# Side-chain edits in a minibinder against a Paenibacillaceae carrier domain

The target is a carrier domain-containing protein from Paenibacillaceae, and the sequence shown may be just one domain of it.

Target sequence: MTEIRKQIGSILSEVLNTPIPPHGNPKREELPNWDSLKHMELILRLEEQFDVRFSIREVAGIQSLDDIARIIEVKS

Starting minibinder, 77 residues: DKDKKDDKDDLEELKKEIKKIFKNFKKKFVRRIGRKDSRLRRRIEEFFSEFLDEIDEAESSPEEAIELFKRIFGDPA

In silico complex, binder last:
Amino acid sequence: MTEIRKQIGSILSEVLNTPIPPHGNPKREELPNWDSLKHMELILRLEEQFDVRFSIREVAGIQSLDDIARIIEVKS
Amino acid sequence: DKDKKDDKDDLEELKKEIKKIFKNFKKKFVRRIGRKDSRLRRRIEEFFSEFLDEIDEAESSPEEAIELFKRIFGDPA
Repeated sequence: MTEIRKQIGSILSEVLNTPIPPHGNPKREELPNWDSLKHMELILRLEEQFDVRFSIREVAGIQSLDDIARIIEVKS
Repeated sequence: DKDKKDDKDDLEELKKEIKKIFKNFKKKFVRRIGRKDSRLRRRIEEFFSEFLDEIDEAESSPEEAIELFKRIFGDPA
């Protein structure tokens, strides 16, 4: 597990107010509390944490922790 | 070029609907994150402005733009 994935999981856990398993890949379709308000808060907090900017298509396409990690690793 | 004229009217109507949806979304977003988090508030406004610019510049079909907007700001069951 990379440090980036640990940080993503921590932010996601805070935004959802839900524990995230250390090696899990939470998916939005499996988590009803991951609504659009929390999605946008998550995206903007990730931008601040990693000093990156997500495109509109990337924001729409993020549906899991794996998706986030993949995009951040490319941008970093 | 009557189709271009109708497309412009349709696009402006869609942008009005999108702006209305975003205004309601922003109210809820600000309530959730708190007023003192001005950086996140500013970034969500910038994101929406970029979304509108992409619609205009890419000349995407309005249906595709609406689908993209709903994926981001919609609350599916």

The site is mostly helical. It includes the target's hydrophobic L37, M40, L44, I56, V59 and A60, along with S36 and the charged D35, K38, E41, E47, R53 and R57. All structures and binding effects here come from computation, with none measured experimentally.

Each round makes one edit to the reference, the best design so far, which is initially the starting binder.

## Round 1: I44→Y

With I44→Y in the binder's second helix, the modelled interaction gets weaker. I44 rests against target M40 and L44, whereas tyrosine keeps only M40. Although binder L40 picks up target R45, the bulky ring probably fits this hydrophobic patch less well.

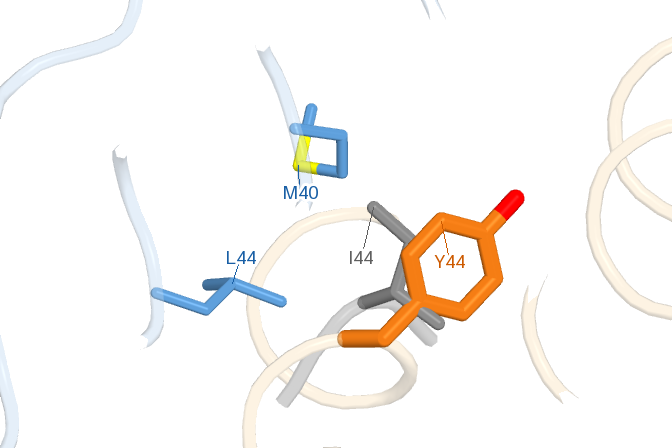
I44→Y beside target M40 and L44, with the old side chain gray, the new one orange and target residues blue. Throughout, dashed lines are the polar contacts of just the one model drawn; the text counts only contacts that most of the models share.

## Round 2: I33→V

I33→V, in the first helix, ranks worse. Isoleucine only grazes target E41, while the smaller valine sits against it. That added contact does not explain the decline, and I33 stays.

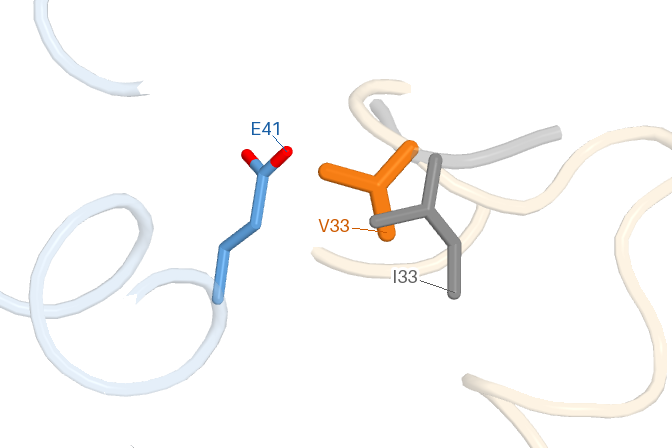
I33→V near target E41.

## Round 3: E50→M

Predicted affinity is lower with E50→M in the second helix. Glutamate forms a salt bridge with target R53, which methionine trades for contact with target I56. A hydrophobic side chain may be a poor substitute for an acid near this arginine.

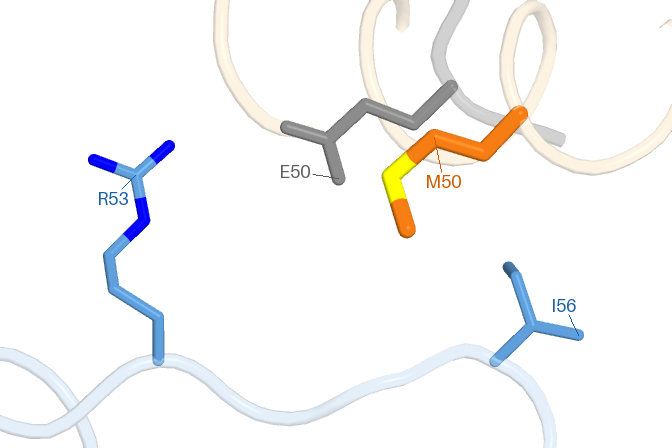
E50→M with target R53 and I56.

## Round 4: R32→H

R32→H, in the first helix, is expected to enhance affinity and becomes the reference. Arginine makes a hydrogen bond to the backbone of target V15 and a salt bridge with E41, but also brings its positive charge close to target K38. Histidine lies against K38 and E41 and hydrogen-bonds to E41. Being mostly neutral, it plausibly relieves the repulsion while retaining a polar link.

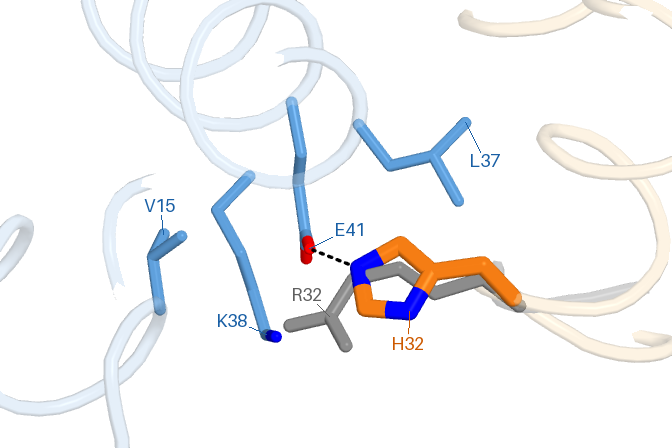
R32→H among target V15, L37, K38 and E41.

## Round 5: F25→L

The first-helix edit F25→L ranks worse. Phenylalanine covers target S36, L37 and M40, but leucine holds no lasting contact and the binder repositions. Binder K28 loses target L37, and binder F29 moves from L37 and M40 to S36. The aromatic ring appears to help seat this helix.

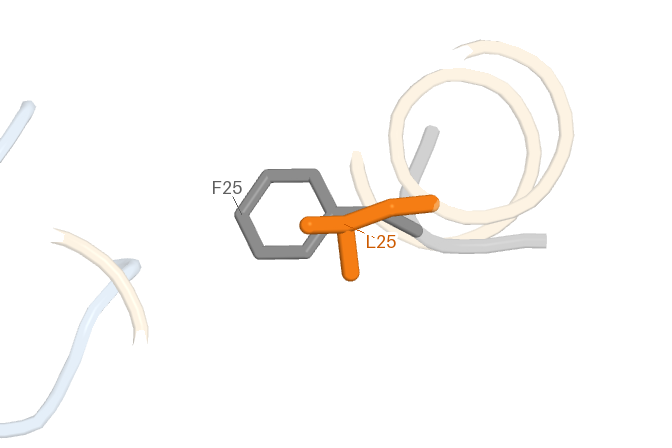
F25→L, with the old binder overlaid on the new pose.

## Round 6: I44→Y

On the reference that now carries H32, I44→Y makes the modelled interaction much weaker. This time tyrosine keeps both target M40 and L44, but farther along the helix, binder R43, E50 and E54 lose target R53, I56 and R57, respectively. Accommodating the ring may disturb how the whole helix lies.

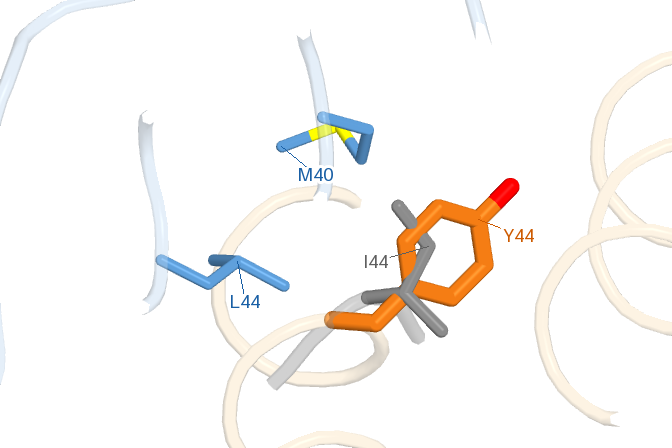
I44→Y with target M40 and L44.

## Round 7: H32→F

H32→F is expected to reduce affinity. Phenylalanine keeps target K38 and E41 and adds L37, but cannot hydrogen-bond to E41. Binder D75 also loses its bond to the backbone of target S36. Position 32 seems to benefit more from a polar partner for E41 than from extra hydrophobic surface.

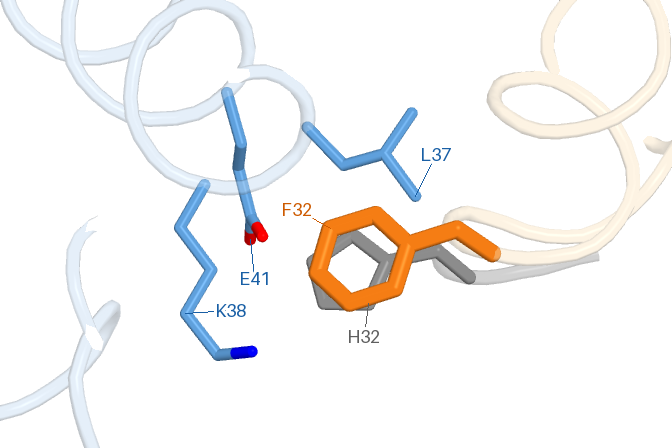
H32→F beside target L37, K38 and E41.

## Round 8: L68→M

In the third helix, L68→M lowers predicted affinity. Leucine touches target I56, and the longer methionine reaches R57 and A60 as well. However, binder E50 and E54 lose I56, and binder H32 no longer rests against target E41. These losses may offset the wider reach.

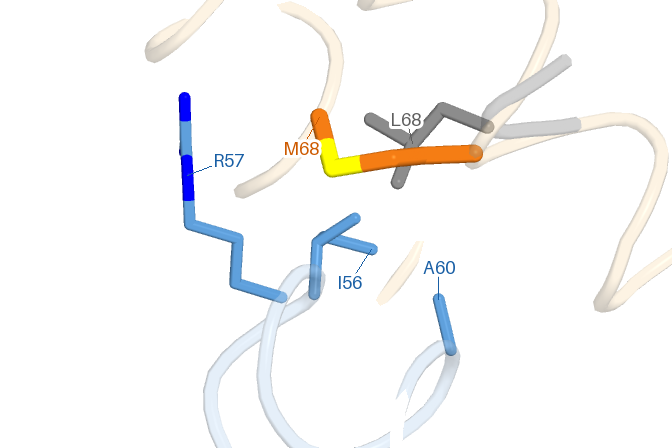
L68→M with target I56, R57 and A60.

## Round 9: F73→L

The modelled interaction weakens with F73→L, also in the third helix. F73 lies against target M40, and its backbone hydrogen-bonds to target S36. Leucine loses both interactions and merely brushes S36, suggesting that the larger ring is needed to reach the methionine.

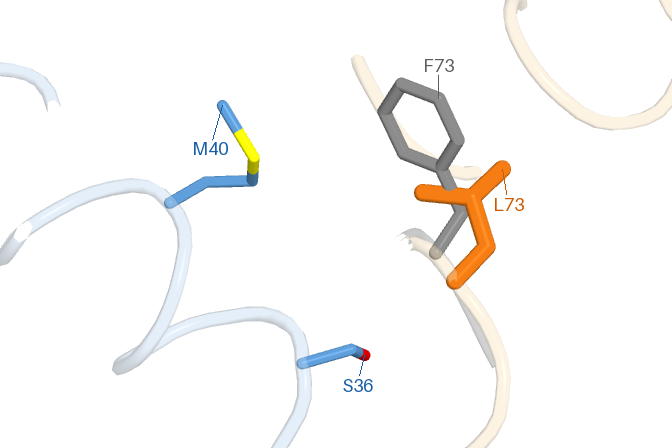
F73→L near target S36 and M40.

## Round 10: I44→V

I44→V ranks worse than the reference. Valine, one carbon shorter, retains target M40 but not L44, and the backbone of binder F73 loses its hydrogen bond to target S36. Together with the tyrosine results, this suggests a close fit for isoleucine.

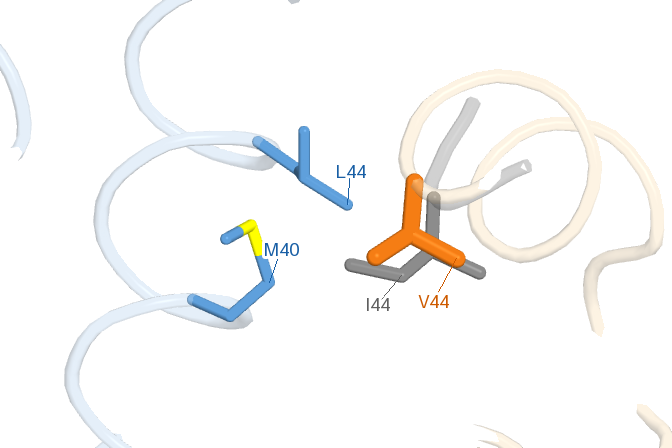
I44→V beside target M40 and L44.

## Round 11: D75→N

Predicted affinity is higher with D75→N in the binder's C-terminal loop, and the edit joins H32 in the reference. Aspartate hydrogen-bonds to the side chain and backbone of target S36, whereas asparagine bonds to S36 through its own backbone. In the starting design, D75 sits near the like-charged target D35, so removing its charge may ease repulsion.

Other contacts rearrange and could contribute. Binder E64 gains a salt bridge with target R57, binder R43 trades contact with target R53 for E48, and binder H32 gains target L37.

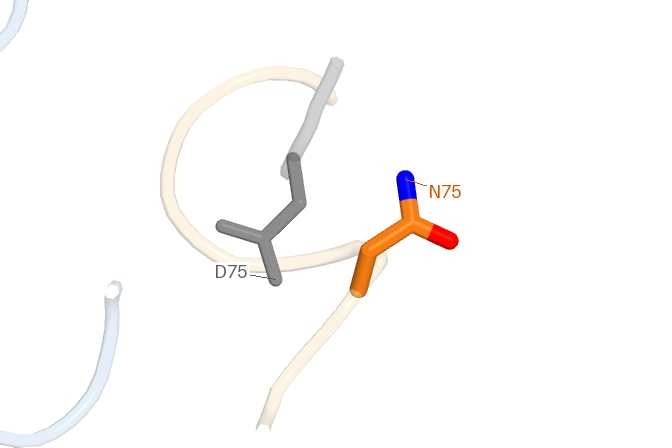
D75→N, with the old binder superimposed on the new pose.

## Round 12: I44→T

I44→T ranks far worse. In this reference, isoleucine lies against target L44, while threonine only skims M40 and L44. The salt bridge from binder E64 to target R57 disappears, as does binder F69's contact with target I56. Threonine is smaller and more polar, and both traits probably count against it on this hydrophobic patch.

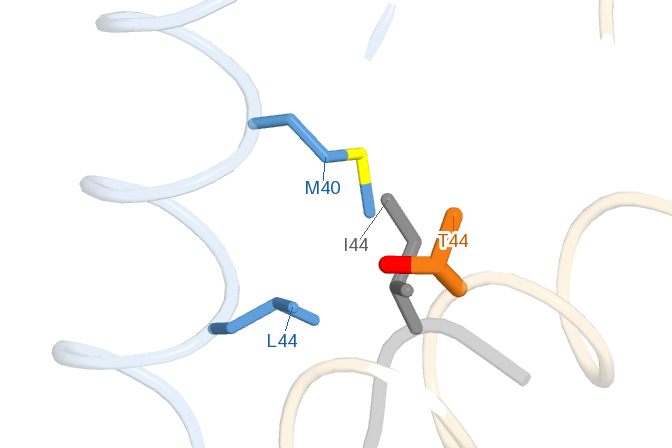
I44→T with target M40 and L44.

## Round 13: A77→Q

At the end of the binder's loop, A77→Q is expected to reduce affinity. Alanine sits against target D35, but glutamine finds no persistent partner. Binder N75 loses its bond to target S36, and binder L68 loses target A60. A small residue may let the tail settle more closely.

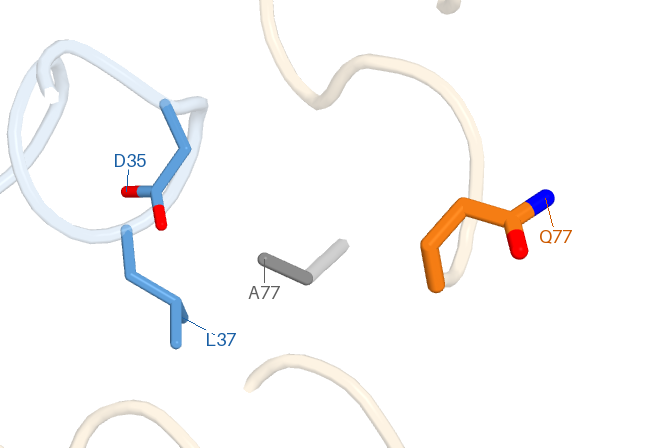
A77→Q near target D35 and L37.

## Round 14: R71→A

R71→A, in the third helix, leaves predicted affinity essentially unchanged, so the reference keeps R71. Arginine has only marginal contact with target A60 at this stage, and alanine has no consistent contact. The long side chain apparently contributes little.

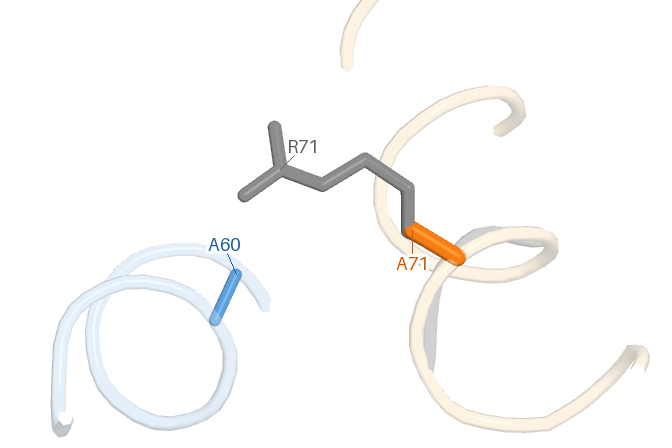
R71→A near target A60.

## Round 15: K28→L

Predicted affinity is much lower with K28→L in the first helix. Lysine lies against target L37, but leucine does not maintain that contact despite being hydrophobic. The binder moves, and its F25 loses target S36, L37 and M40. As in round 5, the decline accompanies a displaced first helix, although the contacts do not show why leucine causes the move.

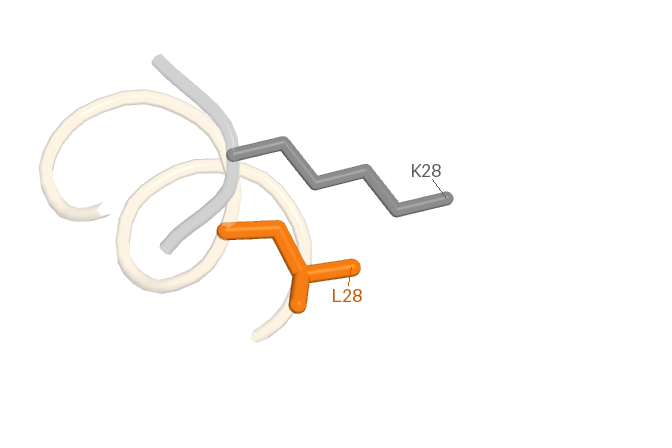
K28→L, with the old binder overlaid on the new pose.

## Round 16: E50→D

E50→D ranks about level with the reference and is not carried forward. The shorter aspartate loses the salt bridge to target R53 at no clear cost, so that bridge alone is unlikely to explain round 3. Retaining negative charge nearby, or simply avoiding a hydrophobic residue, may be enough.

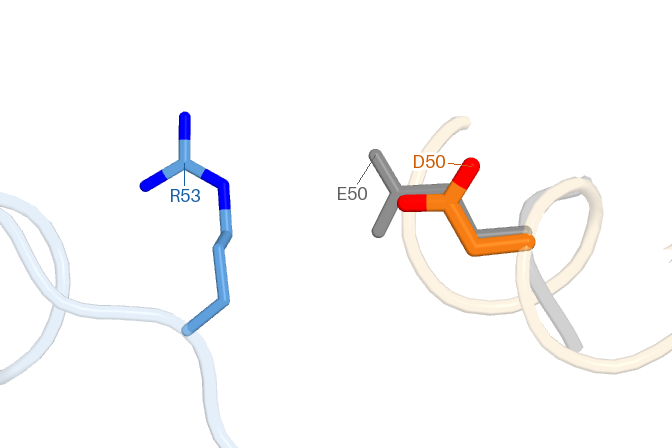
E50→D beside target R53.

## Round 17: E57→D

The modelled interaction stays about the same with E57→D in the second helix, and E57 is retained. Neither acid engages the target consistently, which fits the lack of effect.

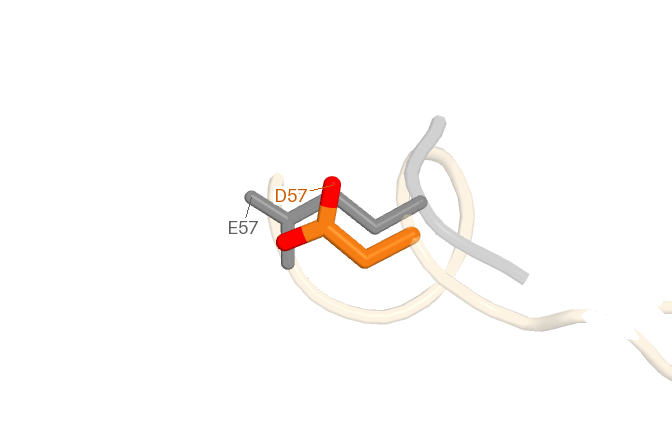
E57→D in the binder.

## The best design

The best design carries R32→H and D75→N. It ranks far better than the start, and its interface is predicted with confidence.

Final sequence: DKDKKDDKDDLEELKKEIKKIFKNFKKKFVRHIGRKDSRLRRRIEEFFSEFLDEIDEAESSPEEAIELFKRIFGNPA

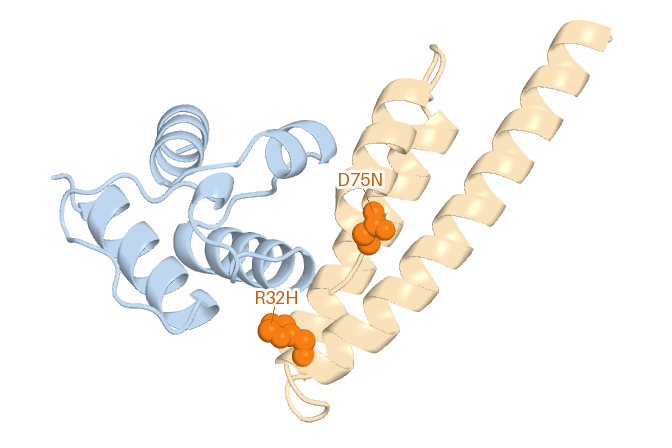
The final complex, with the target pale blue, the binder pale orange and side chains that differ from the start as orange spheres.

## What the predictions favor

The predictions favor broad hydrophobic coverage of the target. Binder F25, F29 and F73 cover the region around target L37 and M40, and binder I44 meets target L44. Binder F47, F51, L68, F69 and I72 cover the patch formed by target I56, V59 and A60, though of these only L68 is tested.

Fit appears to matter as much as hydrophobicity. On the binder, the models prefer phenylalanine to leucine at 25 and 73, leucine to methionine at 68, and isoleucine to valine at 33. At 44, isoleucine outranks larger, smaller and polar replacements. Lysine at 28 and a small residue at 77 are also favored.

At the charged rim, the predictions favor polar, largely neutral side chains: histidine at binder position 32, facing target K38 and E41, and asparagine at 75, near target D35 and S36. Either acid suits binder position 50, while the edits tried at 57 and 71 make little difference. The features to avoid are like charges close together, hydrophobic replacements at binder positions 28, 32 and 50, and edits that dislodge the first helix.